# Side-chain choices in a minibinder against an actinomycete cyclase

The target was a cyclase from Actinomycetes.

Target sequence: MPILRVQHSVPSFDTWKQLFDRDPIDRKRSGVRHYWIRRGVADPAMVMVDLEFAEFDEAEEFRHRLHGLWAGPAHPLVQDPQTWIIETVESVEL

Starting minibinder sequence: SELEKLRDAFKLLFKKLFGENAEAAFAVFEILAPELAGGDEEKIYSPERIKAVAELFPSEKEREKFLKIAELSKDKSAEEIIKIAKELN

Co-folded model of the target and the binder:
């Protein structure tokens, strides 16, 4: 299952999280099946979000929507956003 | 309530000015404006607060949209703002 991996800094985590929780794109309708929010331990301003989709085209479309928001109305809430579409090659519980 | 009517009016105006990004833009405005207004809910839709949010954007395109909203809504009731928004193309 493809994962859209998002990484950016945030000037304020609480402000960014409020926008995330308002979900203006509508993650469920967009095909997001599961997501994770992670922060840097040494740098709490660094945020990583993984979003799991059933299909590559869904992940690619959501990626384009996110970059549109960061270039426009969400610009003040994030810094240096980067994205990758990745797949899980191996997952092992030890 | 009158604040809910005002909110709905601004949401419609944002929809006209921001198009498909309207929901995100309105959410960002509602998140940032109270911090700039010191928590006074009635003041978050004032021209001063809208302009203050606009200043946070480096892009002229985004700033112009917020400034236009401030211009169109200045000294207007919720009903007047709705009428203005509906007349925009």
């Amino acid at each position: 299952m493809p994962i859209l991996r998002v990484q950016h800094s945030v000037p304020s985590f609480d402000t960014w999280k409020q926008l995330f929780d308002r979900d203006p794109i509508d993650r469920k309708r967009s095909g997001v099946r599961h997501y994770w929010i992670r922060r840097g331990v040494a740098d709490p301003a660094m945020v990583m979000v993984d979003l799991e989709f059933a299909e590559f085209d869904e992940a690619e479309e959501f990626r384009h929507r996110l970059h549109g928001l960061w270039a426009g109305p969400a610009h003040p809430l994030v810094q240096d956003p980067q994205t990758w579409i990745i797949e899980t090659v191996e997952s092992v519980e030890l | 309530s009158e604040l809910e009517k005002l909110r709905d009016a601004f949401k419609l105006l944002f929809k006209k000015l921001f198009g498909e990004n309207a929901e995100a833009a309105f959410a960002v405005f509602e998140i940032l404006a109270p911090e700039l207004a010191g928590g006074d809910e009635e003041k978050i839709y004032s021209p001063e607060r809208i302009k203050a949010v606009a200043e946070l954007f480096p892009s002229e395109k985004e700033r112009e949209k917020f400034l236009k909203i401030a211009e169109l809504s200045k000294d207007k009731s919720a009903e007047e703002i709705i009428k203005i928004a509906k007349e925009l193309n």

None of these binders was made or tested; all structures and binding effects are computed predictions.

## Helix 2 and the target's Pro73 loop

Round 1 made the binder replacements Asn21Tyr, Phe57Ile and Glu62Lys. On this prediction, they would make binding much weaker than in the starting design, which was the reference, meaning the best design so far. In helix 2, Asn21 had rested against target Leu69 and Pro73, while tyrosine kept only Leu69. The binder's loop residue Phe57 had covered target Pro73, His75 and Pro76, while isoleucine only grazed Pro76. Lys62, in helix 4, still met target Gly72. The loss could not be assigned to any one replacement.

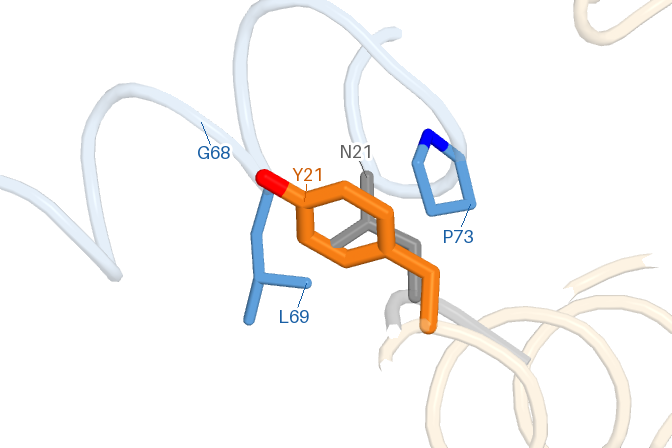
Binder Asn21Tyr, with the old side chain in gray, the new one in orange, and target Gly68, Leu69 and Pro73 in blue. In every panel, a dashed line is a polar contact in that particular model; some don't hold up in repeat predictions, and the text doesn't count them.

Round 2 placed Ala25Trp, Val28Leu and Ile31Asn along helix 2. What they did, basically, was sharply reduce predicted binding. The original side chains had formed a nonpolar stripe: Ala25 against target Pro73, Val28 against target Leu19 and Leu77, and Ile31 against target Thr15, Gln18 and Leu19. The variant could not be placed reliably on the target, so its contacts were unknown. Added bulk at one end of the stripe and a polar amide at the other may have spoiled the fit.

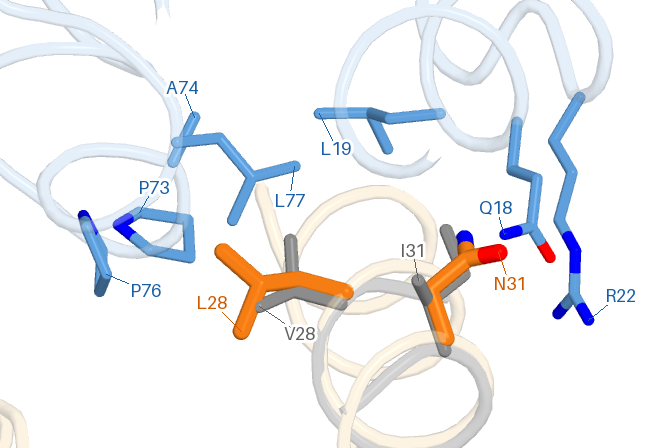
Binder Ile31Asn and Val28Leu, laid onto the earlier design's pose, near target Gln18, Leu19, Pro73 and Leu77.

Round 3 tried Glu23Met and Ala27Gln, also in helix 2. The binder with this pair underperformed the reference in predicted binding. Methionine settled against target Pro24, which glutamate had only brushed, and glutamine lay against target Arg22 as alanine had. These contacts did not explain the decline.

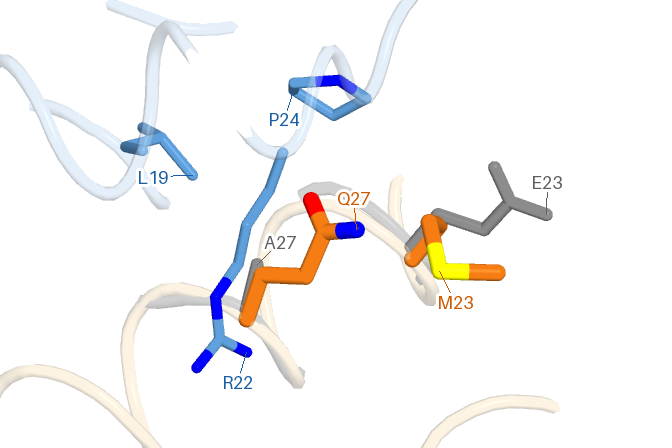
Binder Ala27Gln and Glu23Met beside target Leu19, Arg22 and Pro24.

Round 4 combined Ala24Ser in helix 2 with Ile81Leu in helix 5. According to the prediction, this variant bound the target far worse than the reference. Serine retained alanine's contacts with target Pro24 and Leu69, although binder Ile31 lost touch with target Thr15. Neither residue at binder position 81 engaged the target consistently. A hydroxyl may have been costly to bury between two nonpolar side chains, but an effect of Leu81 on the binder's own fold could not be excluded.

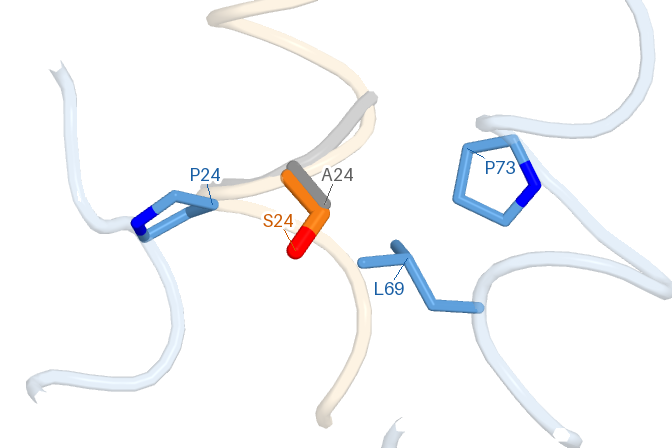
Binder Ala24Ser with target Pro24, Leu69 and Pro73.

Round 5 introduced Ala25Val, Ile31Glu and Glu35Arg. Modelled against the target, the variant showed a large loss in affinity. In the reference, Ala25 had touched target Pro73, Ile31 had sat on the patch around target Leu19, and Glu35 had hydrogen-bonded to target Thr15. No dependable arrangement emerged for the new complex. A charge beside leucine and a charge reversal one helical turn away were plausible causes, as was crowding at binder position 25.

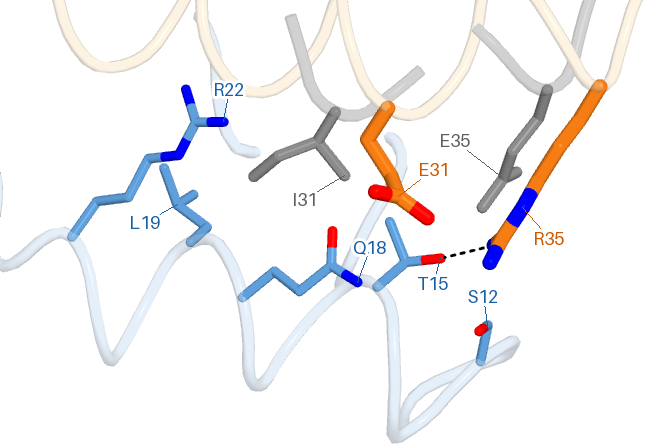
Binder Ile31Glu and Glu35Arg with target Thr15, Gln18, Leu19 and Arg22.

Round 6 brought Ala25Tyr, Ile31Thr and Phe57His. On this prediction, the set would make binding weaker. Tyrosine reached target Gly72 as well as Pro73. Threonine kept isoleucine's partners and added a hydrogen bond to target Arg22, while histidine bonded to the backbone of target Pro73 and kept Pro76 but not His75. Among the shifts elsewhere, binder Asn21 left target Pro73 and binder Ala24 left target Pro24. Polar groups must shed water to pair up, so the new hydrogen bonds may have brought little net benefit.

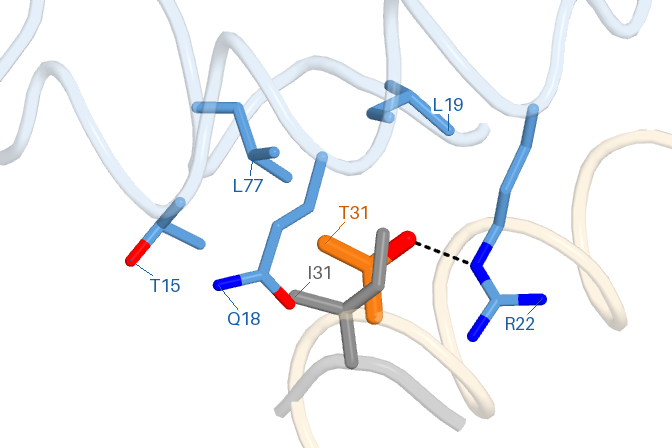
Binder Ile31Thr among target Thr15, Gln18, Leu19 and Arg22.

Round 7 changed two binder loop residues, with Phe57Gln and Ser77Gly. Their basic effect was to boost predicted binding, and both were carried forward in a new reference. Glutamine only skimmed target Gly72, Pro73 and Pro76, where phenylalanine had made fuller contact, and binder position 77 had no lasting partner before or after. However, binder Glu20 gained packing and a salt bridge with target Arg65, and binder Pro58 met target Gly72. The benefit may have come from a small reseating of the binder, allowed by either replacement.

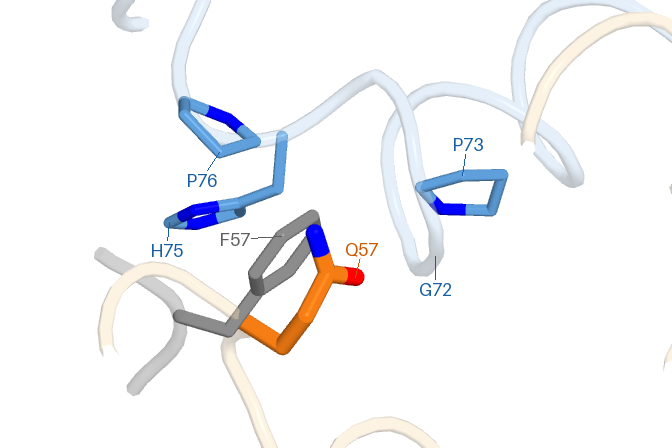
Binder Phe57Gln beside target Gly72, Pro73, His75 and Pro76.

## Around target Leu77, Arg22 and Pro24

Round 8 shortened two binder side chains, with Leu32Ala and Glu62Ser. The resulting binder fell far short of the reference in computed affinity. Leu32 had leaned on target Leu77 and Glu62 on target Gly72, and neither smaller residue held a stable contact. Binder Glu20 also parted from target Arg65, and binder Asn21 from target Leu69. The simplest reading was that the new side chains no longer filled the space between the proteins.

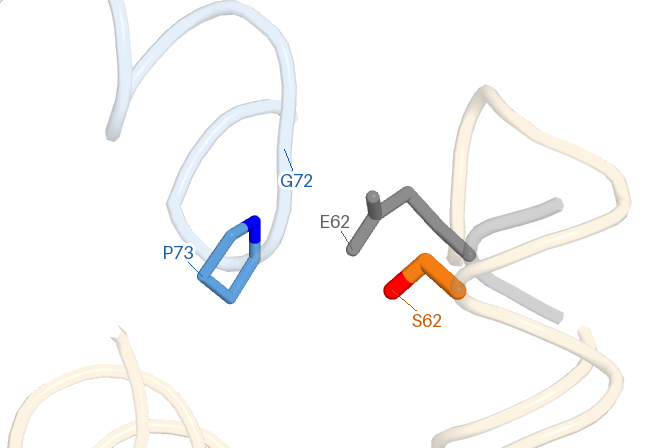
Binder Glu62Ser with target Gly72 and Pro73.

Round 9 tested Glu23Ile, Ala27Gln and Ile31Leu. According to the prediction, the variant bound less well than the reference. Binder position 23 stayed on target Pro24, and Gln27 reached that proline while keeping target Arg22. Leu31 held target Gln18 and Leu19 but exchanged Thr15 for Arg22. Leucine branches farther from the backbone than isoleucine, so shape may have mattered, though the contacts gave no clear cause.

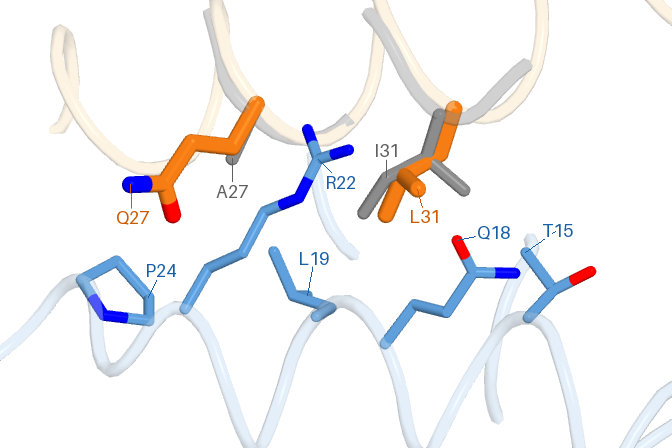
Binder Ile31Leu and Ala27Gln near target Thr15, Leu19, Arg22 and Pro24.

Round 10 made Arg7Trp in helix 1, with Glu30Trp and Glu35Ser in helix 2. The computed result was a large loss in affinity. Replacing binder Arg7 removed a positive charge near target Arg22, which in principle should have relieved repulsion. But Glu30 had formed a salt bridge with that same arginine, and Trp30 hardly reached it. Ser35 gave up a light touch on target Thr15. Losing the salt bridge may have outweighed any relief.

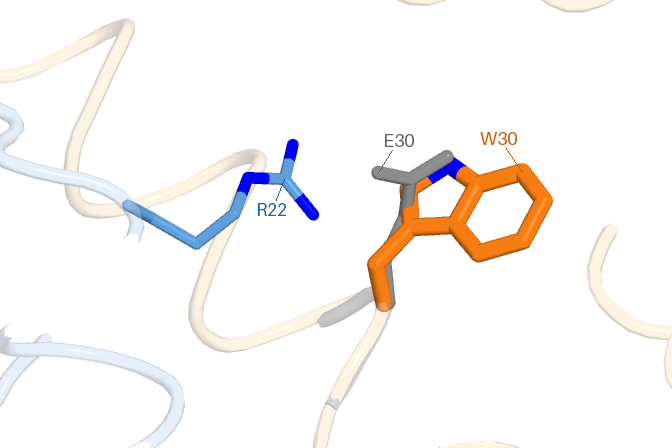
Binder Glu30Trp beside target Arg22.

Round 11 combined Asn21Leu, Glu23Phe and Ala24Gly. On this prediction, they would weaken binding. Leu21 kept target Leu69 but not Pro73, and Phe23 lay on target Pro24 as glutamate had. Without alanine's methyl group, Gly24 made only glancing contact with target Pro24, Leu69 and their neighbours. The salt bridge from binder Glu20 to target Arg65 also disappeared. Glycine might have left a gap and made the helix less stable.

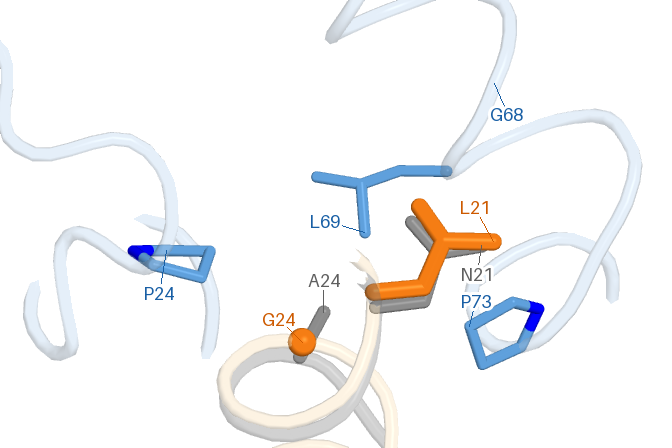
Binder Ala24Gly and Asn21Leu with target Pro24, Gly68, Leu69 and Pro73.

## The edge along target Ala71 to Pro76

Round 12 introduced Pro34Leu in helix 2, Ser59Asn in a loop and Glu62Thr in helix 4. What these did, in essence, was strengthen predicted binding, and all three joined the reference. Threonine lay against both target Gly72 and Pro73, where glutamate had met only Gly72. Asn59 came lightly against target Ala71, and binder position 34 remained without a regular partner.

Nearby, binder Gln57 now rested on target Pro73 and hydrogen-bonded to its backbone, while binder Glu35 closed on target Thr15. Binder Asn21, Leu56 and Pro58 gave up some packing in exchange. A compact, branched threonine may have suited the target's glycine-proline loop, and removing a proline may have steadied helix 2, but their contributions were not separated.

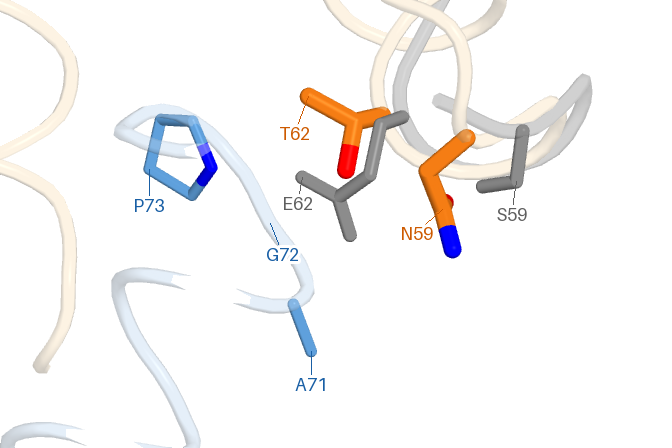
Binder Glu62Thr and Ser59Asn along target Ala71, Gly72 and Pro73.

Round 13 altered helix 3 with Glu55Ser and Leu56Lys. The binder with these replacements roughly matched the reference in predicted binding, and they were not kept. Position 55 had no consistent target contact in either form, and Lys56 grazed target Pro76 just as leucine had. Such peripheral placement probably explained the tolerance for changes in charge.

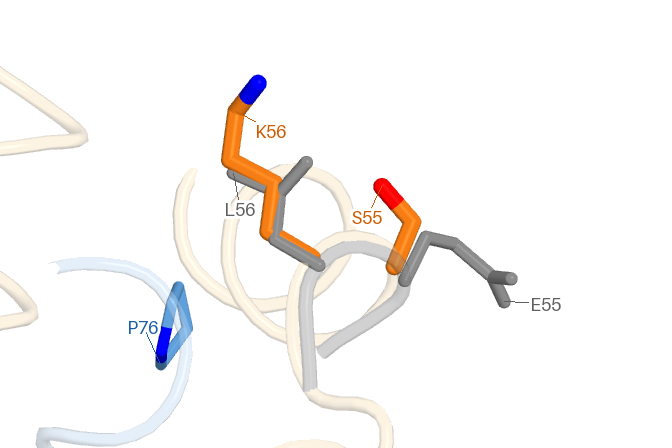
Binder Leu56Lys and Glu55Ser with target Pro76.

## The face of helix 2 and its flanking contacts

Round 14 tried Ile31Ala and Leu32Val. According to the prediction, this variant bound far more weakly than the reference. Ala31 still met target Gln18 and Leu19, but Val32 only brushed target Thr15 and Leu77, whereas leucine had sat against the latter. Farther along the helix, binder Asn21 and Ala24 both lost target Leu69, and Ala24 also lost target Pro24. Trimming adjacent hydrophobic residues seemed to have changed how the whole helix sat.

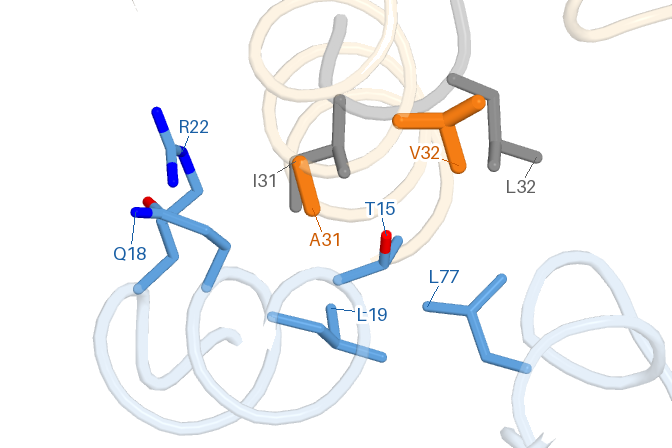
Binder Ile31Ala and Leu32Val among target Thr15, Gln18, Leu19 and Leu77.

Round 15 made Asn21Tyr, Glu30Tyr and Glu35Asp. Modelled against the target, this variant lost affinity. Tyr21 spread from target Leu69 onto Gly68 and Pro73. Tyr30 stayed against target Arg22 but could not reproduce the salt bridge, and Asp35 lost both the hydrogen bond and the packing with target Thr15. Aspartate has glutamate's charge but is one methylene shorter, which suggested that this contact depended on reach.

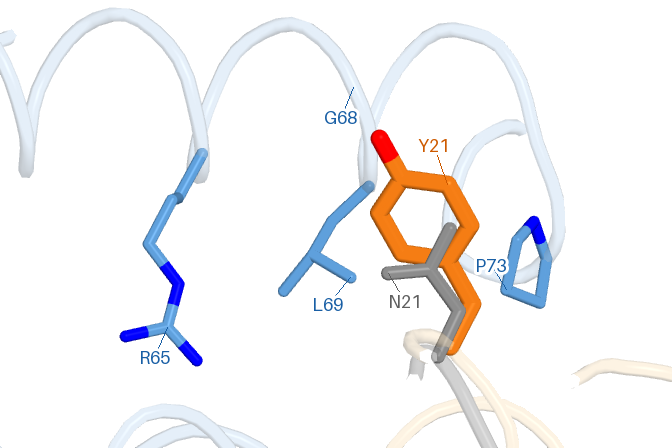
Binder Asn21Tyr near target Arg65, Gly68, Leu69 and Pro73.

Round 16 paired Glu35Leu with Thr62Leu. On this prediction, the pair would make binding much weaker. Leu35, whose side chain cannot hydrogen-bond, kept only a faint contact with target Thr15. Leu62 held target Gly72 but lost Pro73, and binder Gln57 lost its packing and backbone hydrogen bond at that proline too. Polar contacts had thus gone from two separate parts of the interface, which could account for the size of the drop.

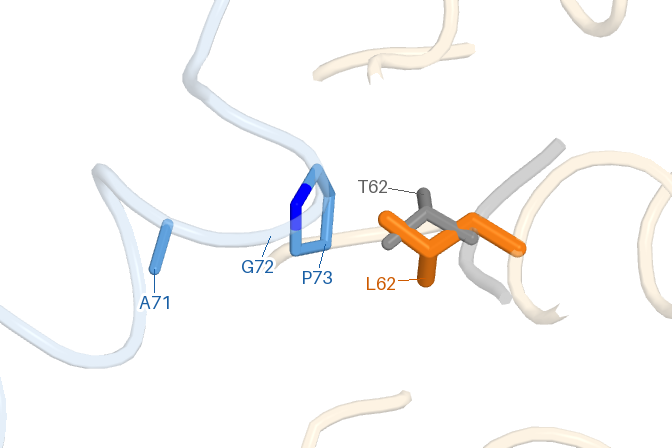
Binder Thr62Leu beside target Ala71, Gly72 and Pro73.

Round 17 brought Glu23Lys, Ile31Val and Glu35Ala. Their net effect was to reduce predicted binding. Lysine loosened the contact with target Pro24, and alanine gave up the hydrogen bond to target Thr15. Valine kept target Gln18 and Leu19 and added Thr15, Arg22 and Leu77, but binder Asn21 left target Leu69 and binder Thr62 left target Gly72. A closer approach around the smaller valine may have come at the expense of the fit elsewhere.

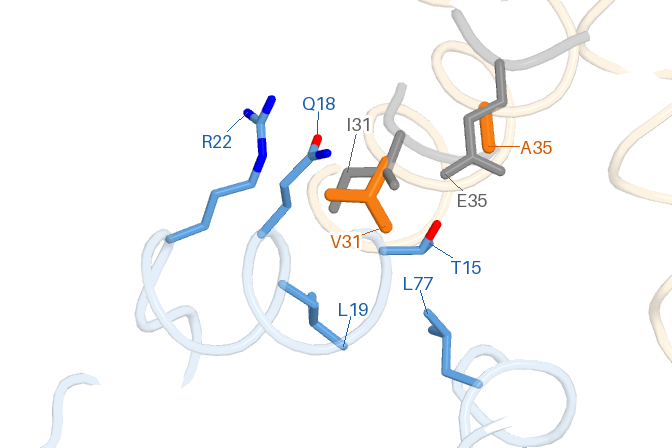
Binder Ile31Val and Glu35Ala with target Thr15, Gln18, Leu19, Arg22 and Leu77.

Round 18 tested Val28Ser, Glu30His and Ile31Leu. The binder with this set greatly underperformed the reference in modelled affinity. Ser28 kept target Pro73 and Ala74 but lost valine's contact with Leu19. His30 offered target Arg22 a hydrogen bond in place of the salt bridge, and Leu31 added that arginine to isoleucine's partners. Binder Asn21 and Ala24 both came away from target Leu69. Valine had linked a target helix to the target loop, a role that a small polar residue probably filled poorly.

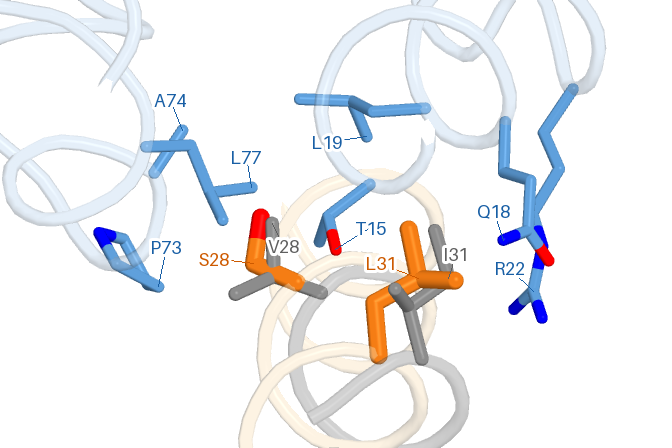
Binder Ile31Leu and Val28Ser near target Gln18, Leu19, Arg22, Pro73 and Ala74.

Round 19 combined Asn21Gly, Leu56Val and Asn59Ser. According to the prediction, the variant bound far worse than the reference. Gly21 had no side chain to lay on target Leu69, as asparagine had done. Val56 sat closer to target Pro76, and Ser59 kept a slight touch on target Ala71, but binder Thr62 lost both target Gly72 and Pro73. The losses at the leucine and the loop probably outweighed the added packing.

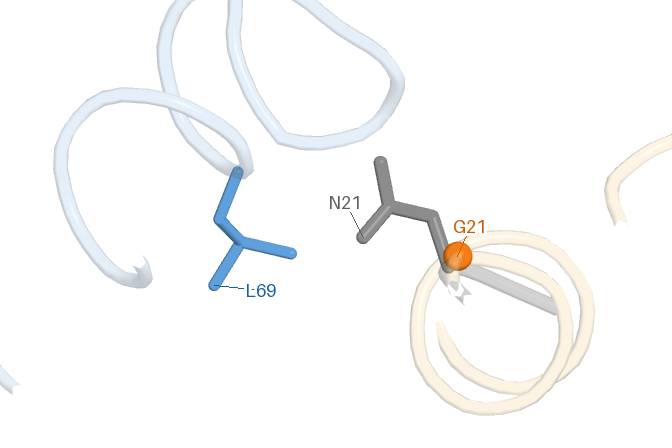
Binder Asn21Gly beside target Leu69.

## The interface as a whole

The best design was the one from round 12, carrying Pro34Leu, Phe57Gln, Ser59Asn, Glu62Thr and Ser77Gly. It was predicted to bind far better than the starting design, and its interface was modelled with confidence.

Final sequence: SELEKLRDAFKLLFKKLFGENAEAAFAVFEILALELAGGDEEKIYSPERIKAVAELQPNEKTREKFLKIAELSKDKGAEEIIKIAKELN

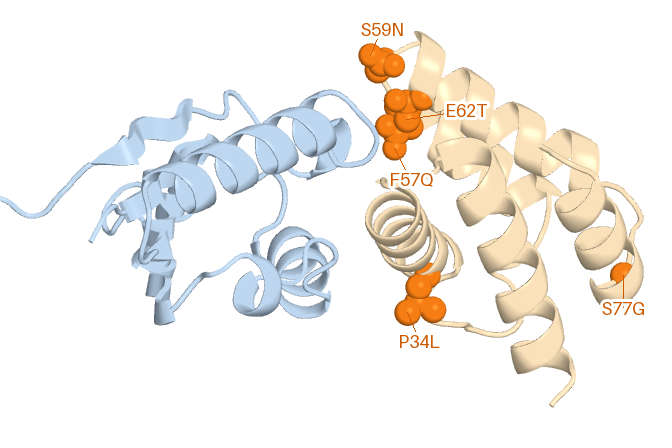
The whole final complex, with the target in pale blue, the binder in pale orange and the side chains that differ from the start as orange spheres.

Every round changed several residues, so preferences at single positions remained inferences. The predictions favored a nonpolar face on binder helix 2, with each side chain sized to its site. It had small alanines at 24, 25 and 27, facing target Pro24 and Leu69, Pro73, and Arg22 respectively. Binder Val28 spanned target Leu19 and the Pro73 loop, binder Ile31 covered target Gln18 and Leu19, and binder Leu32 reached target Leu77.

Around that face, the predictions favored polar side chains of the right length: glutamate at binder position 30 for the salt bridge to target Arg22, glutamate at 35 for the hydrogen bond to target Thr15, and asparagine at 21 resting on target Leu69. Opposite the target's Gly72 and Pro73, they favored glutamine at binder position 57, bonding to the backbone, together with a compact threonine at 62. Binder positions 55 and 56 tolerated serine and lysine.

The changes to avoid, on these predictions, were polar residues or glycine in the nonpolar face, added bulk at its alanines, resizing or reshaping binder Val28, Ile31 or Leu32, and giving up binder Glu30 or Glu35.